# Nanobody mutations against a bacterial Pleckstrin homology domain

The target is a bacterial Pleckstrin homology domain-containing protein from Lactobacillaceae.

Target sequence, possibly a single domain of the protein: MYNQITITPTELIVSPAGLDRLWAMKGAIRVPWRHVTGIFRDQGAFEERKGFRLPGTAIPGLYYAGSFFYDGQRRFYNVRRNSPIVVITLINEGYDRLILSVENPATVIERVTGHLLNEA

Starting nanobody (VHH), numbered sequentially rather than by an antibody scheme: QVQLVESGGGLVQAGGSLRLSCAASGFLSSIFNILWFRRAPGKEREFVAAIKLSDDSTFYTDSVQGRFTISRDHAKNTVSLQMNSLRPEDTAVYYCAAKVAGPPSLRFYWGQGTRVTVSA

Here is the predicted structure of the unmutated complex.
Amino acid sequence: MYNQITITPTELIVSPAGLDRLWAMKGAIRVPWRHVTGIFRDQGAFEERKGFRLPGTAIPGLYYAGSFFYDGQRRFYNVRRNSPIVVITLINEGYDRLILSVENPATVIERVTGHLLNEA
Amino acid sequence: QVQLVESGGGLVQAGGSLRLSCAASGFLSSIFNILWFRRAPGKEREFVAAIKLSDDSTFYTDSVQGRFTISRDHAKNTVSLQMNSLRPEDTAVYYCAAKVAGPPSLRFYWGQGTRVTVSA
Repeated sequence: MYNQITITPTELIVSPAGLDRLWAMKGAIRVPWRHVTGIFRDQGAFEERKGFRLPGTAIPGLYYAGSFFYDGQRRFYNVRRNSPIVVITLINEGYDRLILSVENPATVIERVTGHLLNEA
Repeated sequence: QVQLVESGGGLVQAGGSLRLSCAASGFLSSIFNILWFRRAPGKEREFVAAIKLSDDSTFYTDSVQGRFTISRDHAKNTVSLQMNSLRPEDTAVYYCAAKVAGPPSLRFYWGQGTRVTVSA
């Protein structure tokens, strides 16, 4: 199961997949482009130290789905073991990072980077 | 990979001036532009000014246009923000940022911030 990333002229939209929808009950995460400050691939993110687990987070052994608090940052994980993982960094949002399994990481990164280079 | 150090913050009376500096080190050839952001108490981090390193073109948010000037010292690899006609509303922590593009990724690097207080 992979997160879906939709690119619009005004927003980056993340549609979480899998069991995290049952816990979140909120649908897509929508972020204005001016709040997106970076995107990169990070396969080490599945095994990295994640800090304090926040309520509503699920860890059923095969993946991490939910919110974590680490080093003053709130981070959203929706990642599976052995999957392509991208990190999206944000300002002025409820999360400082989105750490997501995606099907086509190179395509997602190329398209998001294209938008970010067009901003001042 | 890129490190940024701000300096020049302080306390100043309304109508006064301050000059902020941002010194960059690391892989400087990968920097697309240098930016200034600010965060006022209780508010979101907002864009202030930017300079593109390819052609020295400059960009400003409306509220500082005509009062603030971003400039670059090519010899010292520093970027300055000259802030004139300061108002109490300019009180904030000012952050230097570098937008770095390296296929297949884009990252912002941030300084620690320098505090500016404008008294009535």

All structures and binding effects here are model predictions, so experiments might show something different.

## CDR3 and the target's C-terminal helix

Carrying Leu106→Phe, the nanobody is predicted to be a far weaker binder than the template, meaning the best design so far. Leu106 in CDR3 shares a backbone hydrogen bond with target Ile39 and rests against Thr113, Leu116 and Leu117 on the target's helix. With Phe, no reliable bound arrangement emerges. The ring is still hydrophobic, so its size or shape is the likely problem.

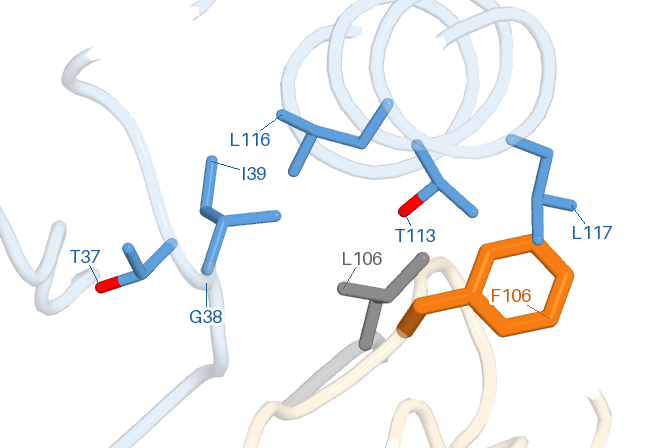
Leu106→Phe overlaid on the template's pose, with the old side chain gray, the new one orange, and target residues including Ile39, Thr113, Leu116 and Leu117 blue. Throughout, dashed lines are the polar contacts of just the one model drawn; the discussion ignores those that don't recur across predictions.

After Lys99→Leu, predicted affinity for the target is much lower. Lys99 in CDR3 donates hydrogen bonds to the backbone of target Leu116 and Glu119, where the helix runs out into a loop. Helix ends of this kind expose carbonyl oxygens that suit an ammonium group. Leucine's side chain offers them no donor, which may be why this design finds no convincing placement.

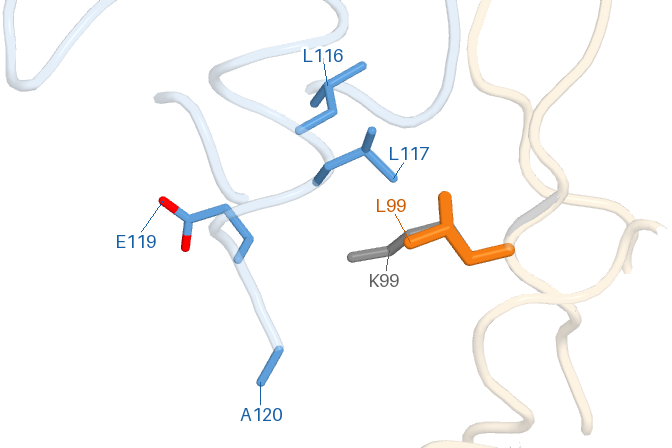
Lys99→Leu on the template's pose, beside target Leu116, Leu117, Glu119 and Ala120.

## CDR1 and CDR3 around the helix and tail

Relative to the template, computed affinity decreases sharply following Leu35→Trp + Ser105→Gly. Leu35 in CDR1 only grazes target Ala120, while Ser105 in CDR3 lies against target Phe40. The mutant complex is too uncertain to read. Tryptophan could crowd the target's tail and glycine could loosen CDR3, but this design cannot separate the two effects.

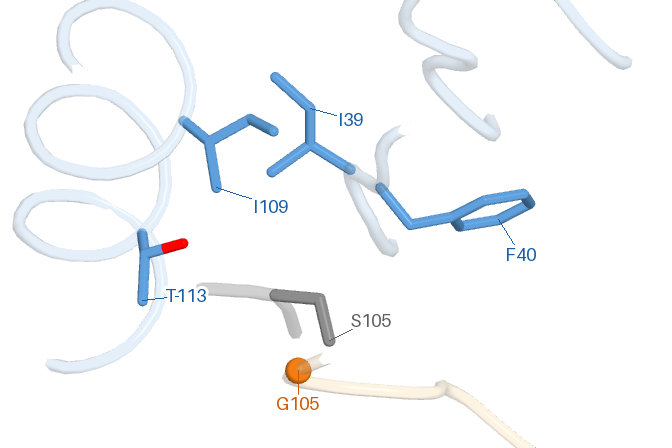
Ser105→Gly on the template's pose, with target Ile39, Phe40, Ile109 and Thr113.

Phe32→Asn + Leu35→Asp seems to diminish modelled affinity greatly. In the template's CDR1, Phe32 covers target Leu117 and Leu35 sits at the edge of target Ala120. The mutations replace both hydrophobic groups with polar ones, and no dependable binding mode remains. Uncovering the target leucine or placing a charge near the interface could each be responsible.

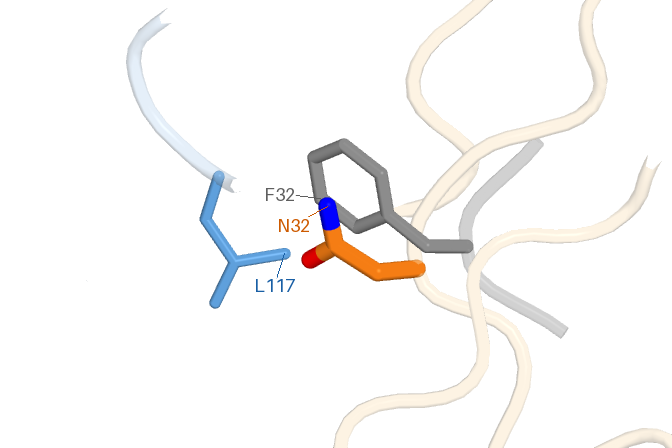
Phe32→Asn next to target Leu117.

## CDR3 between the target's strand and helix

With Leu106→Ser, the nanobody is expected to bind far more weakly than the template, which is still the starting sequence. Serine could in principle keep the backbone bond to target Ile39, but it is too small and polar to replace leucine against target Thr113, Leu116 and Leu117. The complex becomes poorly defined. Together with the Phe result, this suggests a site that needs filling with a particular shape.

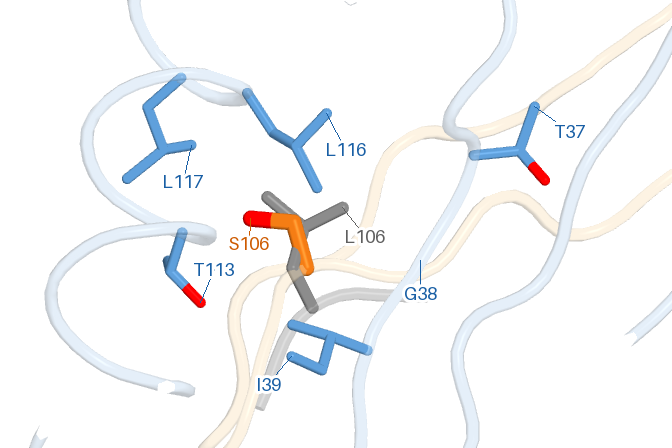
Leu106→Ser on the template's pose, among target Ile39, Thr113, Leu116 and Leu117.

After Phe108→Ser, computed affinity is far lower. Phe108 in CDR3 meets target Thr37 in two ways, through a backbone-to-backbone hydrogen bond and through packing. The serine design cannot be placed with confidence. A plausible reading is that the ring steadies and shields the backbone pairing, so even a main-chain bond can depend on the side chain.

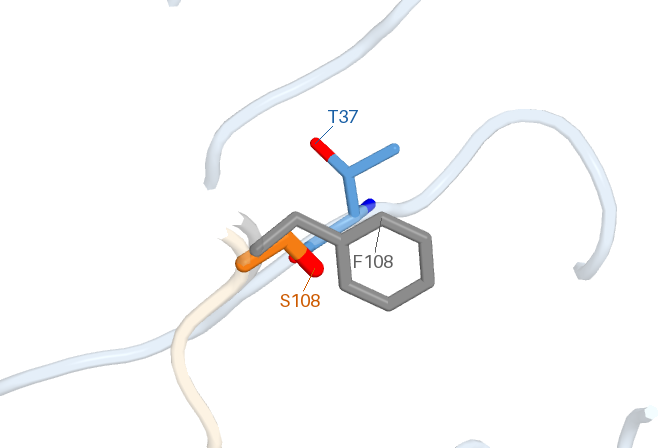
Phe108→Ser on the template's pose, beside target Thr37.

Predicted affinity following Leu106→Ser + Arg107→Tyr decreases steeply from that of the template. Besides removing the leucine that faces the target's helix, this design replaces Arg107, the CDR3 neighbor that leans on target Phe40. It yields no trustworthy complex. Since Leu106→Ser is already very costly alone, all we learn about tyrosine is that it does not rescue the loss.

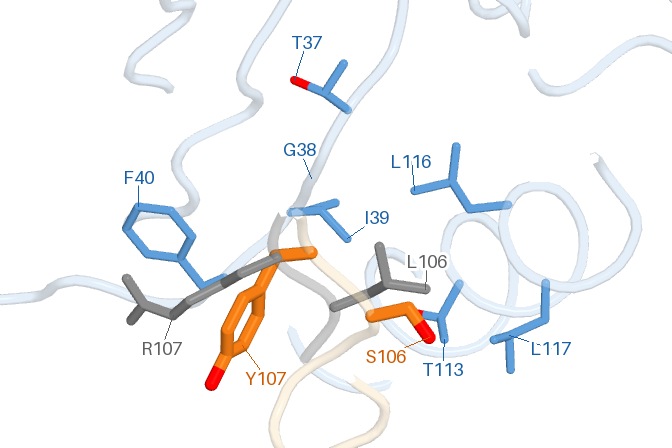
Leu106→Ser + Arg107→Tyr on the template's pose, with target Ile39, Phe40, Thr113, Leu116 and Leu117.

Lys99→Trp appears to cut predicted affinity severely. A slim, flexible side chain that reaches the backbone of target Leu116 and Glu119 gives way to a rigid, neutral ring system, and the nanobody's position becomes uncertain. Tryptophan does have a hydrogen-bond donor, but presumably cannot present it as lysine does.

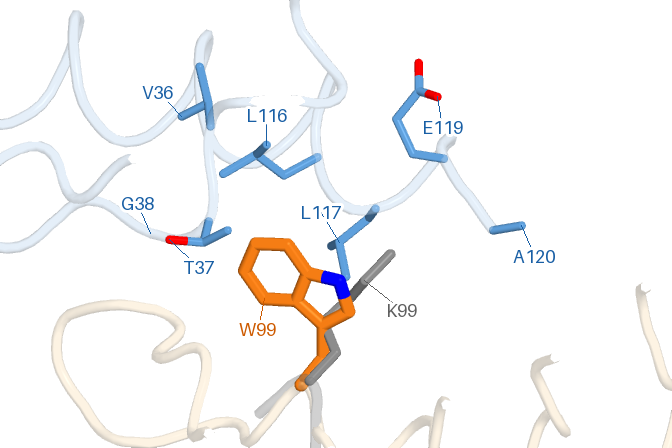
Lys99→Trp on the template's pose, near target Thr37, Leu116, Leu117 and Glu119.

Carrying Lys99→Arg + Arg107→His, the design is predicted to be a much weaker binder than the template. Arginine keeps the charge facing the backbone of target Leu116 and Glu119 but changes the donor geometry, while histidine shortens the side chain lying on target Phe40. No clear bound structure results, and either mutation could be the cause. Even conservative-looking swaps need checking.

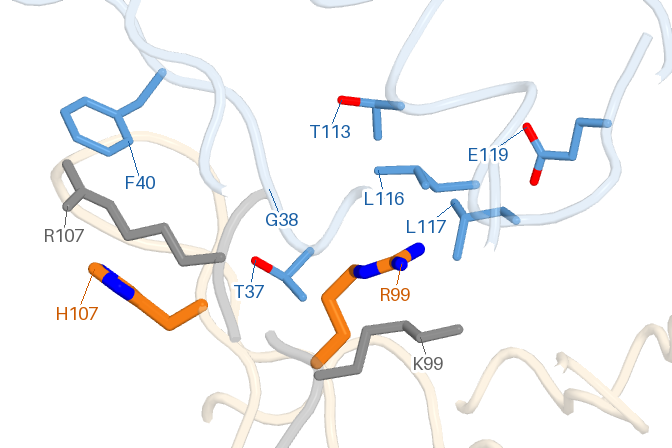
Lys99→Arg + Arg107→His with target Thr37, Phe40, Leu116 and Glu119.

## The surfaces at target Leu117 and Phe40

After Ala101→Val, predicted affinity for the target is much higher. This CDR3 position contacts target Leu117 both before and after the mutation. Valine's extra methyl groups probably cover that leucine more completely, improving an existing hydrophobic contact without needing a new partner. The Val101 design becomes the template.

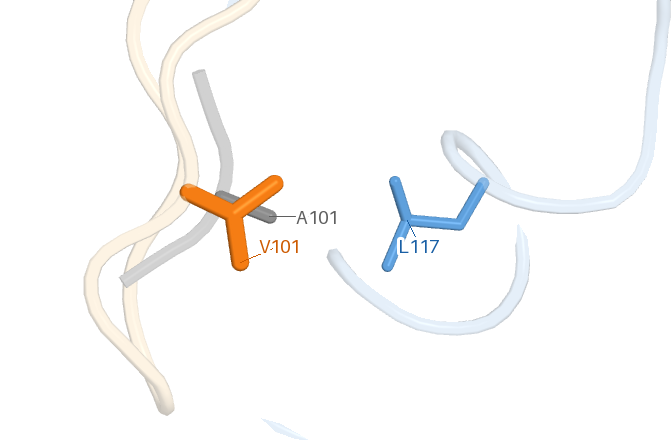
Ala101→Val beside target Leu117.

Against this new template, modelled affinity decreases greatly following Arg107→Trp. Where arginine lies against target Phe40, tryptophan only brushes target Thr37, Gly38 and Phe40. The nanobody's Val101 also loses its contact with target Leu117, suggesting that the disturbance spreads along CDR3. An aromatic residue on the target does not necessarily call for an aromatic partner.

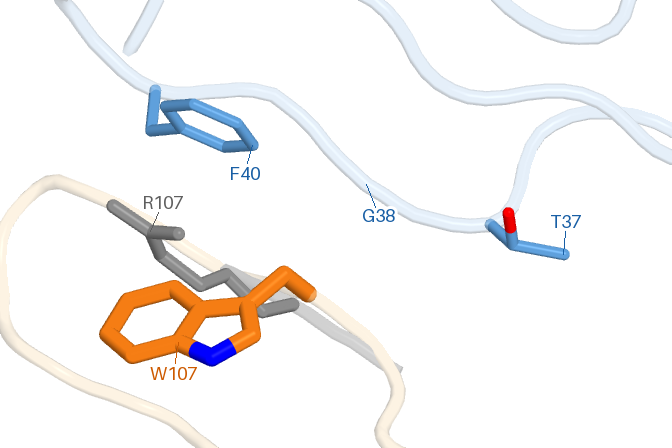
Arg107→Trp with target Thr37, Gly38 and Phe40.

Leu106→Ile + Phe108→Tyr seems to diminish computed affinity drastically. These are the CDR3 residues whose backbones pair with target Ile39 and Thr37, and changing both leaves the binding mode unresolved. Isoleucine moves the branch point of the side chain facing the helix, and tyrosine adds a hydroxyl to the ring beside target Thr37. Neither is tested alone, so the cost belongs to the pair.

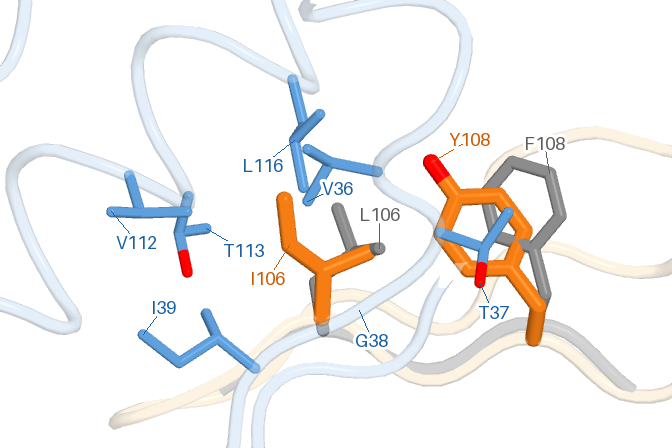
Leu106→Ile + Phe108→Tyr on the template's pose, with target Thr37, Ile39, Thr113 and Leu116.

With Arg107→Leu, the nanobody is expected to be a far weaker binder than the template. Leucine looks like a reasonable partner for target Phe40, yet the design has no credible placement. Since both leucine and tryptophan fare badly as single mutations, arginine's reach or its flat, charged tip may matter more here than hydrophobicity.

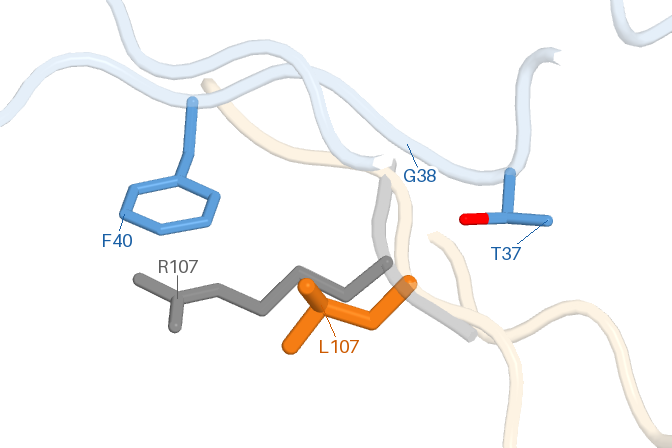
Arg107→Leu near target Thr37, Gly38 and Phe40.

After Val101→Ile + Ser105→Arg, predicted affinity is much lower. Both CDR3 side chains grow, the first at target Leu117 and the second at target Phe40, and the new contacts cannot be established. Isoleucine may overfill its space, or arginine may bring unsuitable bulk and charge. The template keeps Val101.

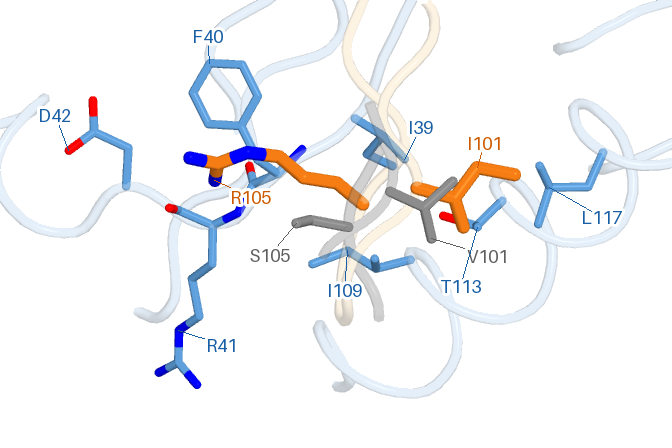
Val101→Ile + Ser105→Arg on the template's pose, with target Phe40, Arg41, Ile109 and Leu117.

Computed affinity following Ser105→Gln increases over that of the template. Glutamine retains the contact with target Phe40, extends to Ile109 on the target's helix, and hydrogen-bonds to the backbone of target Arg41. Its longer chain and neutral amide seem suited to a spot offering both hydrophobic surface and free backbone groups. Gln105 joins Val101 in the template.

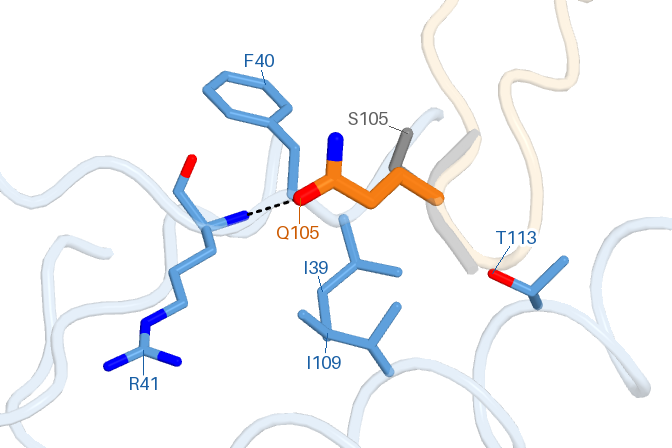
Ser105→Gln with target Phe40, Arg41 and Ile109.

## CDR1 and the middle of CDR3

Phe32→Leu appears to reduce predicted affinity by a wide margin. The CDR1 ring sits firmly against target Leu117, whereas leucine hardly reaches it. Hydrophobic character alone is apparently insufficient without the ring's length and breadth, a reading also consistent with the earlier design containing Asn32. Phe32 stays.

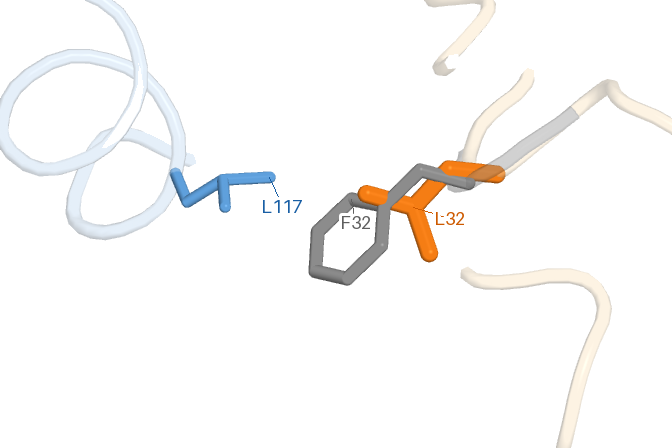
Phe32→Leu next to target Leu117.

Carrying Asn33→Ser + Pro104→Ser, the nanobody is predicted to bind more strongly than the template, and both mutations are kept. Position 33 in CDR1 only skims target Ala120 with either residue. In CDR3, Pro104 contacts target Ile109 and Glu110 and hydrogen-bonds through its backbone to target Thr113, whereas Ser104 merely grazes target Phe40 and Ile109.

Elsewhere, Ala50 in CDR2 gains a contact with target Ala120, and the nanobody's Gln105 loses its bond to target Arg41. These contacts do not readily explain the gain. Removing proline might let the loop settle differently, but neither mutation can be credited alone.

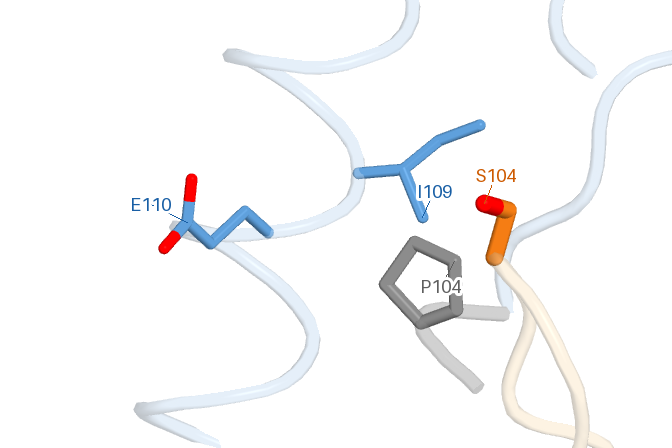
Pro104→Ser beside target Ile109 and Glu110.

## The whole interface

The best design overall carries Asn33→Ser + Ala101→Val + Pro104→Ser + Ser105→Gln. It has a confidently modelled interface and is predicted to bind far better than the starting nanobody.

Its sequence: QVQLVESGGGLVQAGGSLRLSCAASGFLSSIFSILWFRRAPGKEREFVAAIKLSDDSTFYTDSVQGRFTISRDHAKNTVSLQMNSLRPEDTAVYYCAAKVVGPSQLRFYWGQGTRVTVSA

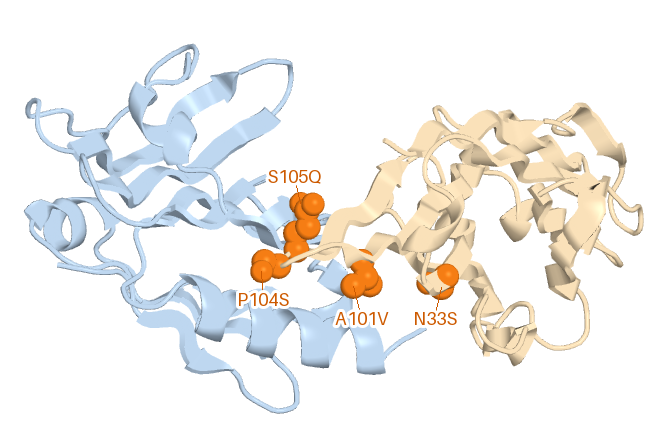
The whole final complex, with the target pale blue, the nanobody pale orange, and side chains that differ from the start as orange spheres.

The predictions favor a CDR3 that pairs its backbone with the target's strand while its side chains engage the nearby helix. On the nanobody, that means leucine at 106 to fit against the helix, phenylalanine at 108 over target Thr37, and arginine at 107 against target Phe40. Lysine at 99 supplies a flexible, charged donor, which in the best design reaches the backbone of target Leu116, Glu119 and Ala120.

Around this core, they favor covering target Leu117 with phenylalanine at nanobody position 32 and a compact valine at 101, and placing glutamine at 105 beside target Phe40. The serines at 33 and 104 are supported only as a pair. Nanobody Phe37 meets target Ile91, Glu44 and Arg45 meet target Asn92, and Ala50 and Phe59 meet target Ala120, but no design tests those positions.

The predictions argue against swapping the nanobody's Lys99 or Arg107 for hydrophobic residues, shrinking its rings at 32 or 108, and making 106 either bulkier or small and polar. They favor keeping that core intact and tuning the CDR3 positions beside it.